The target is a YdhG-like domain-containing protein from Bacteroidota.

Target sequence: MNKFQPVDFQDLDDLFAFLPEHELKIVEALRGLVYECIPQVKEKLSYNVPFFRLRKTVCFIWPGAVPWGGTFEGVQFGFTHGHLLTDETGYLDAGKRKYVRTKTFKSLKEIDFDQLRILLFEAAEIDAQKR

Starting minibinder sequence: QPPLSKKEQLKFLEERYRLLRNLRKILKKKKEYNDDDDDDDEIEDEIEAVTVAMDQVKEAYEVVAAQ

In silico complex, binder last:
Amino acid sequence: MNKFQPVDFQDLDDLFAFLPEHELKIVEALRGLVYECIPQVKEKLSYNVPFFRLRKTVCFIWPGAVPWGGTFEGVQFGFTHGHLLTDETGYLDAGKRKYVRTKTFKSLKEIDFDQLRILLFEAAEIDAQKR
Amino acid sequence: QPPLSKKEQLKFLEERYRLLRNLRKILKKKKEYNDDDDDDDEIEDEIEAVTVAMDQVKEAYEVVAAQ
């Protein structure tokens, strides 16, 4: 099977070395927030980007520089079961997606940490339920 | 090496989308025949990850097409 992407990161250090510094700073902040909210989370690379799971996948971080990247500026944060989140303020973007909800940040100042923290706590609570 | 033309970039992205979609079909079939709850969650995680990757390819396609 041909590789889906023109890069192949073996671990997070490979990803971090690849990213331009402005995206790396955003990625580091988002990863820090995930671990702050869900200290027991397990992180692995899927399609060269971080995915975070408890019982199931909870969220992911897709930097714009990761291929097929360079097509958007910034770093995308997503919830794989975002459709289940209350998201009273409409902070997340559904686009045309049924389940995944995302928000893209071009800088640290664009991150609403309090809003994401609320969403992360809810996502972890949902994951703890049997379905 | 010369840069890919717009047409070549679009064709590359279409091929990647098709490959990801085929993988997702295989994973969905694998999940359908799976009777182990722990394996089921792992297969579902893979289906979700490939769906995210497909979204990324589709977004890239739209950006290139708009150039």

All structures and binding effects here are computed, and only experiments could confirm them.

## Trial 1: D55→L

The starting design is the first baseline. In its second helix, D55 lies against the target's R97. What happens to predicted binding in the D55→L variant?

Prediction: It likely goes up, and the variant becomes the baseline. Leucine keeps the contact with R97 and also reaches the target's V100. The aspartate formed no salt bridge, so a nonpolar side chain probably makes better use of valine and the arginine's hydrocarbon stem. Nearby, binder E48 gains a hydrogen bond to the backbone of target T57, while binder D45 loses one.

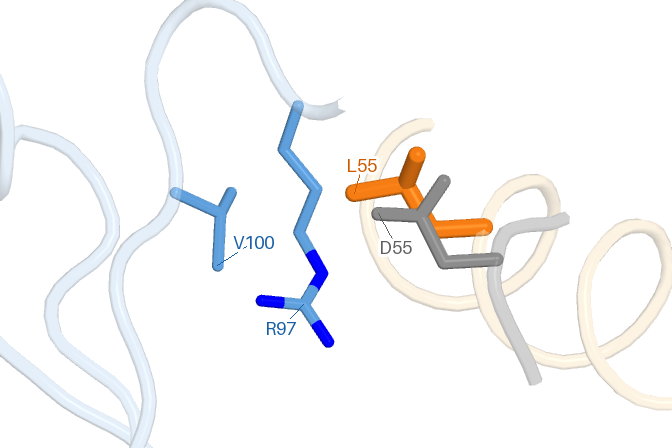
D55→L beside target R97 and V100, with the old side chain gray, the new one orange and target residues blue. The close-ups each come from a single predicted structure, whose polar contacts are dashed; the description keeps to bonds found in a majority of the models.

## Trial 2: A60→F

A60, in the binder's second helix, only grazes target W68 and T71. Suppose A60→F were present. Would the design be predicted to bind more poorly?

Prediction: Yes, more poorly, so alanine stays. The phenylalanine rests on target G70, but binder R16 loses its packing on target W68, and binder V63 loses target T71. The ring may be too bulky for the binder to sit closely against this loop.

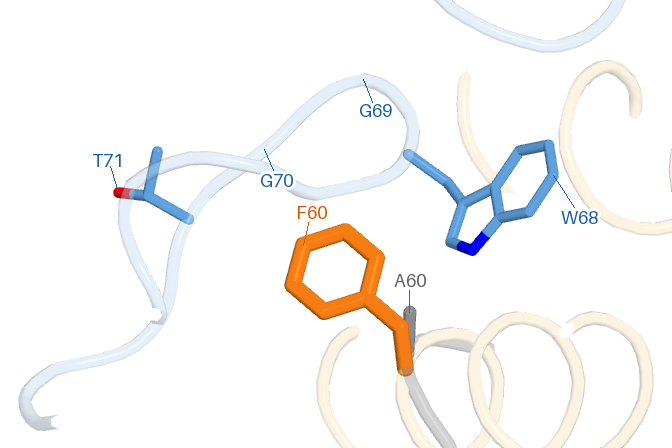
A60→F with target W68, G69, G70 and T71.

## Trial 3: D45→A

In the second helix, binder D45 packs against target R53 and forms a salt bridge with it. Is D45→A best classed as affinity-enhancing, affinity-reducing or neutral?

Prediction: Affinity-enhancing, and the mutation joins L55 in the baseline. Alanine makes only glancing contact with target R53 and T57, so the contacts do not explain the gain. Alanine does favor a helix more than aspartate, and removing a charge may ease repulsion in this very acidic stretch of the binder.

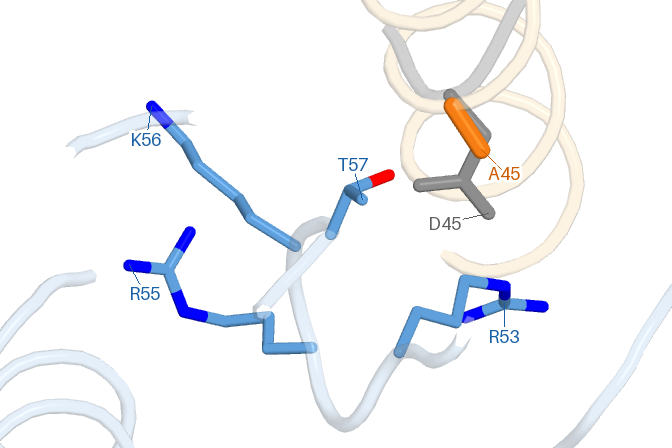
D45→A with target R53, R55, K56 and T57.

## Trial 4: E46→D

E46, in the binder's second helix, has no consistent contact with the target. Is E46→D expected to favor or disfavor binding?

Prediction: It does neither, and the baseline is unchanged. Aspartate forms a salt bridge with target K44. Elsewhere, the binder's N-terminal region gains packing on target F4 and W68, while binder L20 and V57 lose W68. These changes may cancel out.

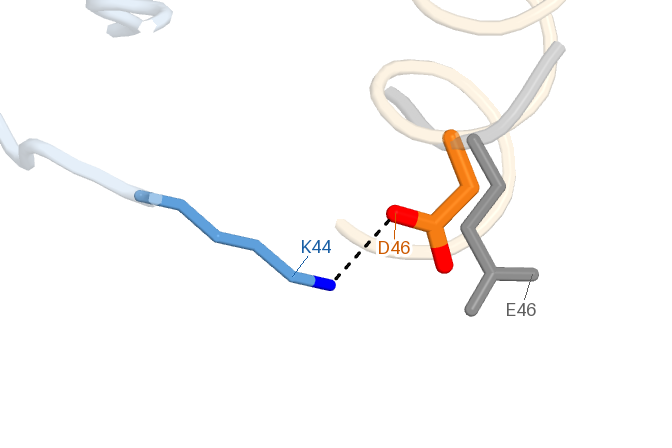
E46→D beside target K44.

## Trial 5: Q56→I

In the second helix, binder Q56 packs on target W62 and hydrogen-bonds to target Q76, both strand residues. What happens to predicted binding with Q56→I?

Prediction: It likely stays put, and glutamine is retained. Isoleucine cannot make the hydrogen bond, but it packs on both W62 and W68 of the target. The added nonpolar contact plausibly makes up for the lost polar one.

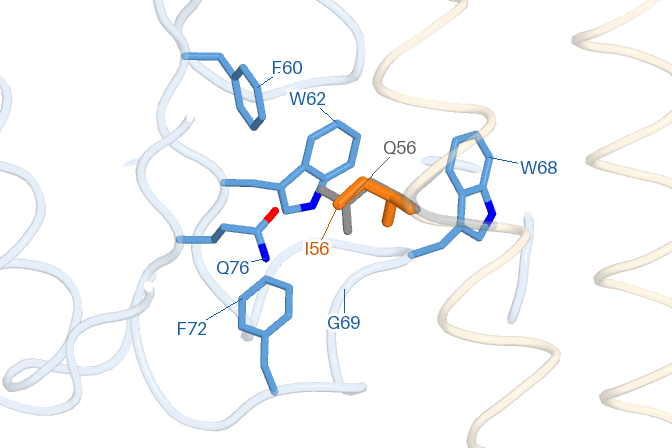
Q56→I among target F60, W62, W68, G69, F72 and Q76.

## Trial 6: E59→T

E59, in the binder's second helix, forms a salt bridge with target R97. Suppose E59→T were present. Would the design be modelled as a poorer binder?

Prediction: Yes, a poorer one, so glutamate stays. Threonine makes no lasting target contact, and binder R16 also comes off target W68. Short and uncharged, threonine cannot replace the ion pair, which is the likeliest reason for the decline.

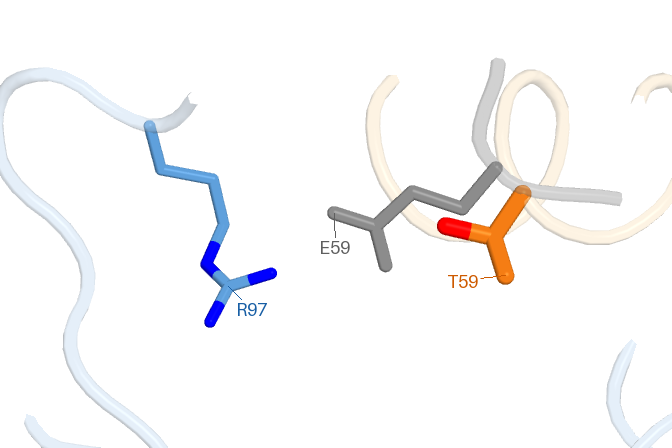
E59→T beside target R97.

## Trial 7: V52→M

From the second helix, binder V52 packs on F51, F60 and W62, aromatic residues in the target's strands. Would V52→M be classed as affinity-enhancing, affinity-reducing or neutral?

Prediction: Strongly affinity-reducing, and the mutation is dropped. Methionine keeps target F60 and W62 and reaches R97, but loses F51. The binder shifts position, and its E48 loses its hydrogen bonds to target T57. This aromatic patch seems to fit compact valine, with a longer side chain pushing the helix out of place.

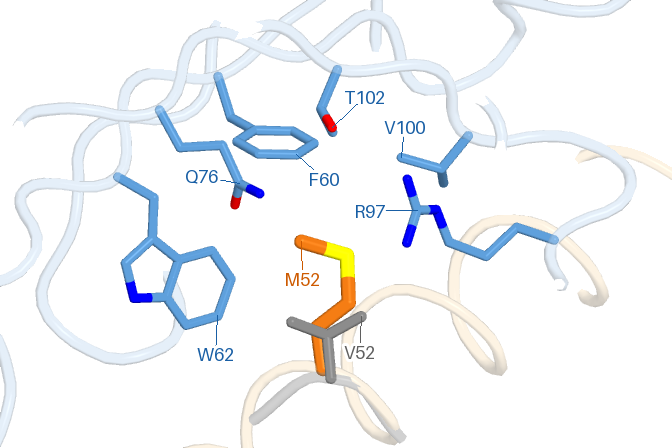
V52→M with target F60, W62, Q76, R97, V100 and T102, the old binder overlaid on the new pose.

## Trial 8: L19→D

L19, in the binder's first helix, rests on F4 in a loop near the target's N-terminus. Is L19→D predicted to favor or disfavor binding?

Prediction: It does neither, and the baseline stands. Aspartate still touches target F4. Since a charged residue serves about as well as leucine, this contact is probably peripheral and partly exposed to water.

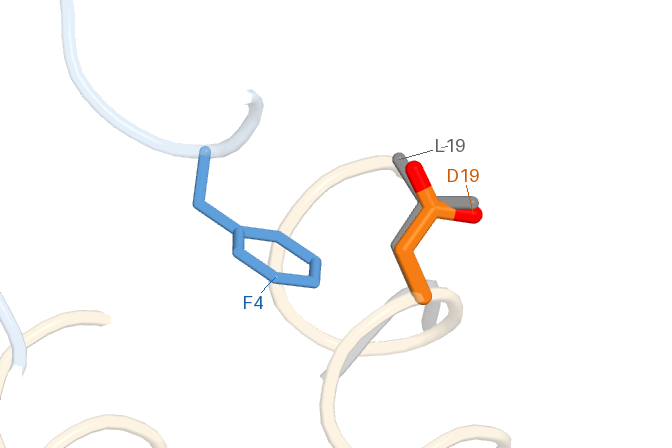
L19→D beside target F4.

## Trial 9: L19→I

The baseline still has L19 against target F4. What happens to computed binding in the L19→I variant?

Prediction: It likely stays put, so leucine remains. Isoleucine has no persistent contact with the target. Together with the aspartate result, this suggests that position 19 contributes little.

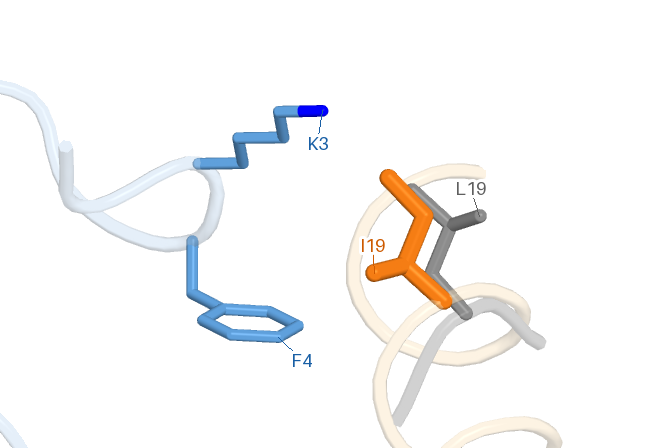
L19→I with target K3 and F4.

## Trial 10: L55→I

Binder L55 packs on target R97 and V100. Suppose L55→I were present. Would the design be expected to bind more poorly?

Prediction: No, about as well as before, and leucine is kept. Isoleucine touches the same target residues. These loop residues appear to suit a medium-sized nonpolar partner, wherever it branches.

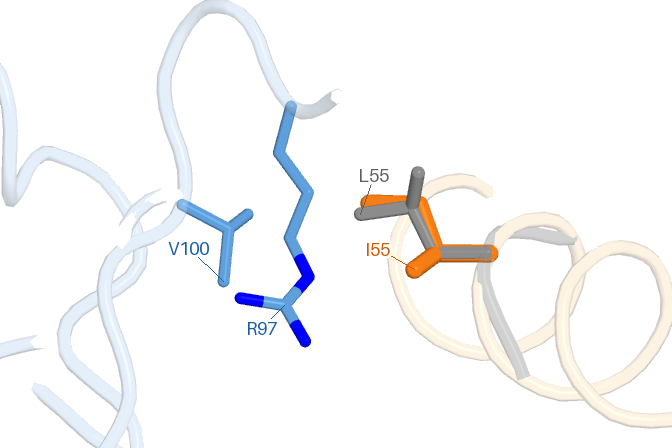
L55→I beside target R97 and V100.

## Trial 11: Q56→Y

Binder Q56 again packs on target W62 and hydrogen-bonds to target Q76. Is Q56→Y affinity-enhancing, affinity-reducing or neutral?

Prediction: Neutral, and the baseline keeps glutamine. Tyrosine preserves the hydrogen bond and packs on target F60, W62, W68, G69, F72 and Q76. The contacts do not explain why so much extra packing brings no predicted gain. With isoleucine also tolerated, the site appears roomy and undemanding.

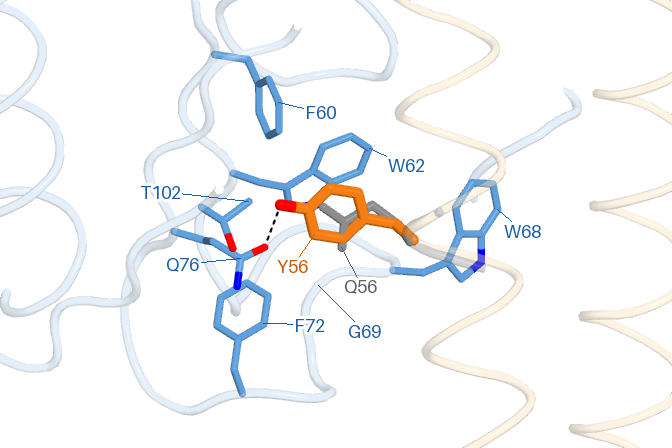
Q56→Y among target F60, W62, W68, G69, F72, Q76 and T102.

## Trial 12: E48→A

In the second helix, binder E48 packs on target T57 and hydrogen-bonds to its backbone and side chain, as well as to target H81. Is E48→A expected to favor or disfavor binding?

Prediction: It does neither, and glutamate stays. Alanine gives up the hydrogen bonds and only brushes T57. Those bonds may do little more than repay the cost of drawing a carboxylate out of water.

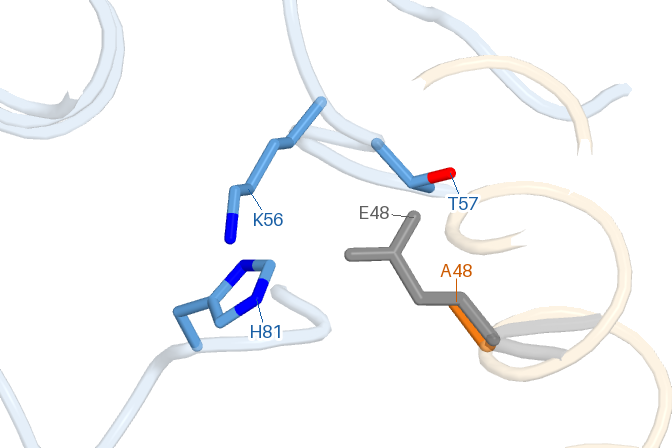
E48→A with target K56, T57 and H81.

## Trial 13: E42→Y

E42, in the binder's second helix, forms salt bridges with K44 and R53 on the target's strands. What happens to predicted binding with E42→Y?

Prediction: It likely goes down sharply, and the mutation is discarded. The variant cannot be placed reliably on the target, so its contacts are unknown. Losing the charge that pairs with this basic patch is a plausible cause, though tyrosine's bulk could also matter.

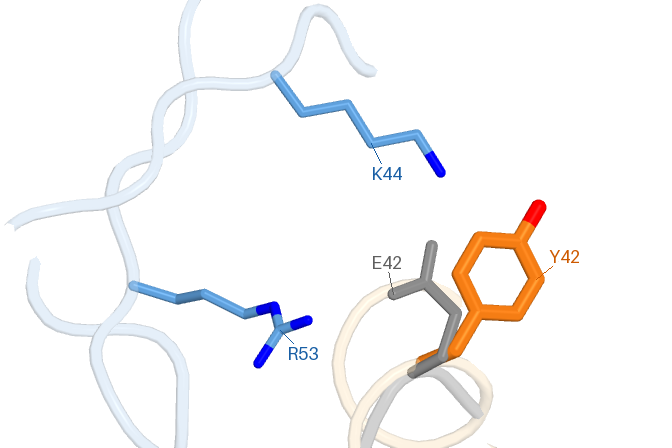
E42→Y with target K44 and R53, the variant overlaid on the earlier design's pose.

## Trial 14: E44→V

In the second helix, binder E44 lies against K56 in a target loop. Suppose E44→V were present. Would the design be modelled as a poorer binder?

Prediction: Yes, a much poorer one, so the baseline holds. Valine only skims target V100, and binder V57 loses its packing on target W68. These changes hardly explain so large a drop. Valine may cost a useful attraction to the lysine, and its branching next to the backbone may unsettle the helix.

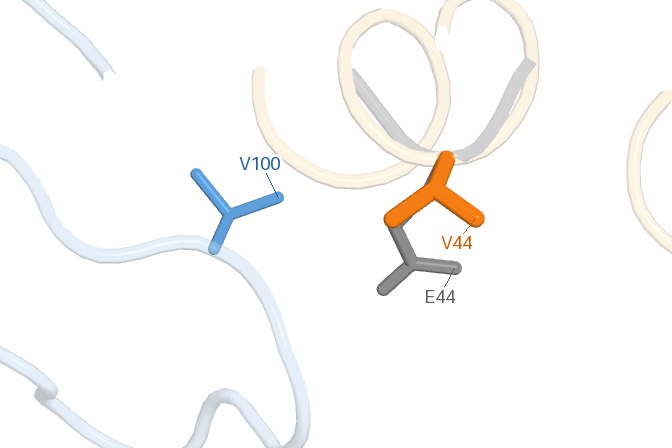
E44→V with target V100, the old binder overlaid on the new pose.

## Trial 15: L23→V

L23, in the binder's first helix, packs on target F4. Is L23→V best classed as affinity-enhancing, affinity-reducing or neutral?

Prediction: Neutral, and leucine remains. The shorter valine loses F4 and makes only faint contact with target Y47. As at position 19, an individual contact with F4 seems dispensable.

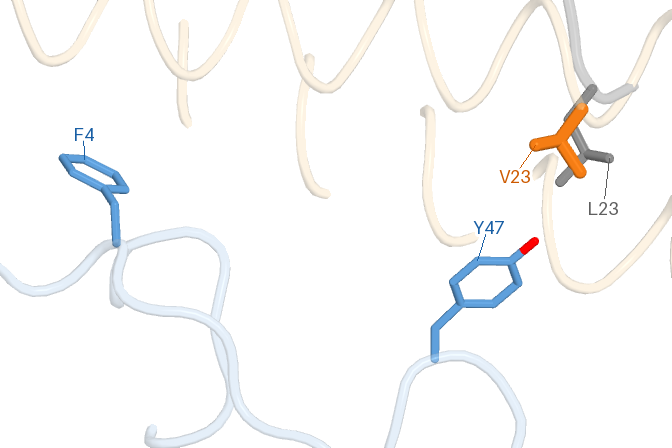
L23→V with target F4 and Y47.

## Trial 16: D41→E

D41, in the binder's second helix, is in marginal contact with target R53 and R55. Is D41→E predicted to favor or disfavor binding?

Prediction: It does neither, and the baseline is unchanged. The longer glutamate forms a salt bridge with R53. In the baseline, that arginine already pairs with binder E42, so another acidic partner may add little.

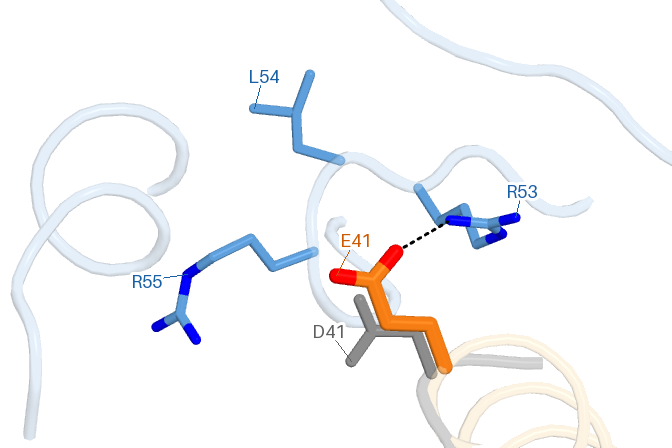
D41→E with target R53, L54 and R55.

## Trial 17: A53→T

In the second helix, binder A53 packs on Y47 in a target loop. What happens to computed binding in the A53→T variant?

Prediction: It likely falls steeply, so alanine stays. No dependable bound arrangement emerges, leaving no new contacts to examine. Threonine branches right next to the backbone, which may crowd the spot where the helix meets Y47 or weaken the helix itself.

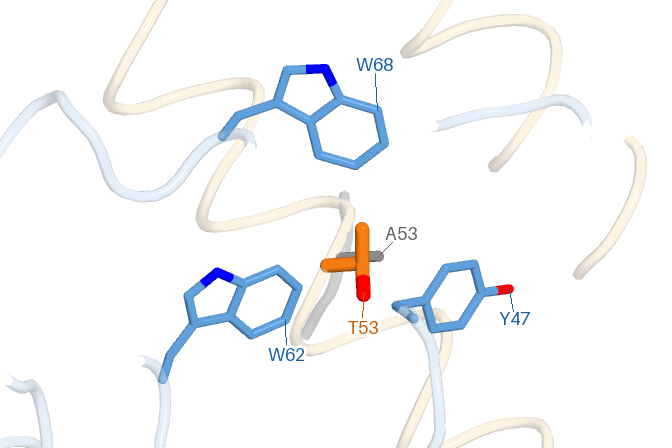
A53→T with target Y47, W62 and W68, the variant overlaid on the earlier design's pose.

## Trial 18: L20→F

From the first helix, binder L20 packs on target F4, Y47 and W68. Suppose L20→F were present. Would the design be expected to bind more poorly?

Prediction: No, about as well as before, and leucine is retained. Phenylalanine keeps Y47 and W68 but loses F4. Binder L4 and Q9 take up contact with target F4, and binder F12 with target W68. Either large nonpolar side chain seems able to cover this aromatic surface.

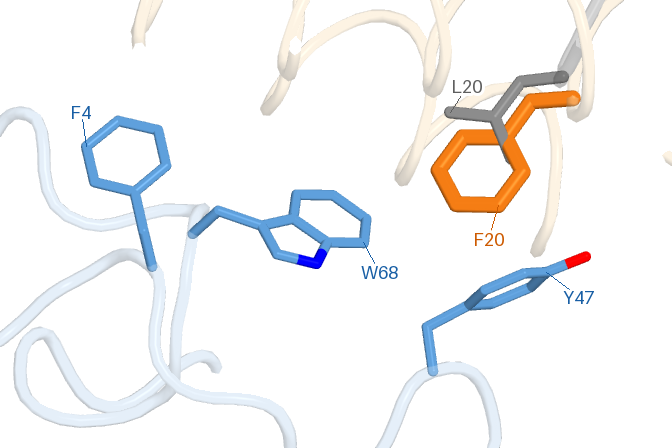
L20→F with target F4, Y47 and W68.

## Trial 19: A53→E

The baseline still has A53 against target Y47. Would A53→E be classed as affinity-enhancing, affinity-reducing or neutral?

Prediction: Neutral, and the mutation is not carried forward. Glutamate packs on target Y47 and W68 and hydrogen-bonds to W68, while binder L20 loses that tryptophan. Size alone therefore cannot explain the threonine result. Glutamate is flexible, suits a helix and does not branch near the backbone, which may let it fit where threonine cannot.

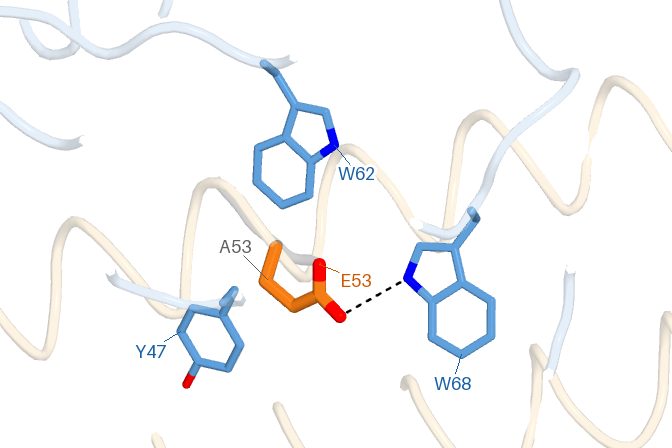
A53→E with target Y47, W62 and W68.

## What the predictions favor

The best design overall carries D55→L and D45→A. It is predicted to bind far better than the starting design, with a confidently modelled interface.

Final sequence: QPPLSKKEQLKFLEERYRLLRNLRKILKKKKEYNDDDDDDDEIEAEIEAVTVAMLQVKEAYEVVAAQ

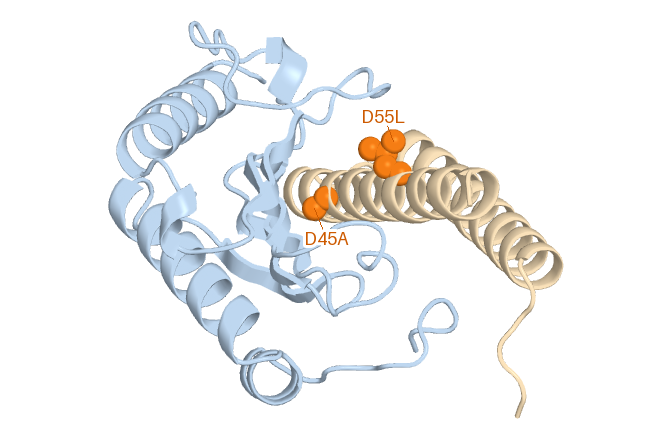
The final complex, with the target pale blue, the binder pale orange and the side chains that differ from the start shown as orange spheres.

The binder's second helix carries most of the interface. At its center, the predictions favor compact valine at position 52, against target F51, F60 and W62, and alanine or glutamate at 53, beside target Y47. Binder A49, V50 and V57 also pack on the target's aromatic residues, though they are not varied here. Position 55 does best with leucine or isoleucine against target R97 and V100, and alanine is preferred to aspartate at 45 and to phenylalanine at 60.

Around this core, the predictions favor glutamate at binder position 42 for target K44 and R53, at 44 beside target K56, and at 59 for target R97. Extra salt bridges from binder positions 41 and 46 bring no predicted gain. Positions 19, 23, 48 and 56 tolerate the substitutions tried, and position 20 accepts leucine or phenylalanine.

The changes to avoid are those with the largest predicted losses: long methionine at 52, branched threonine at 53, and tyrosine or valine in place of the glutamates at 42 and 44, respectively. A bulky ring at 60 and a short, uncharged residue at 59 are also disfavored.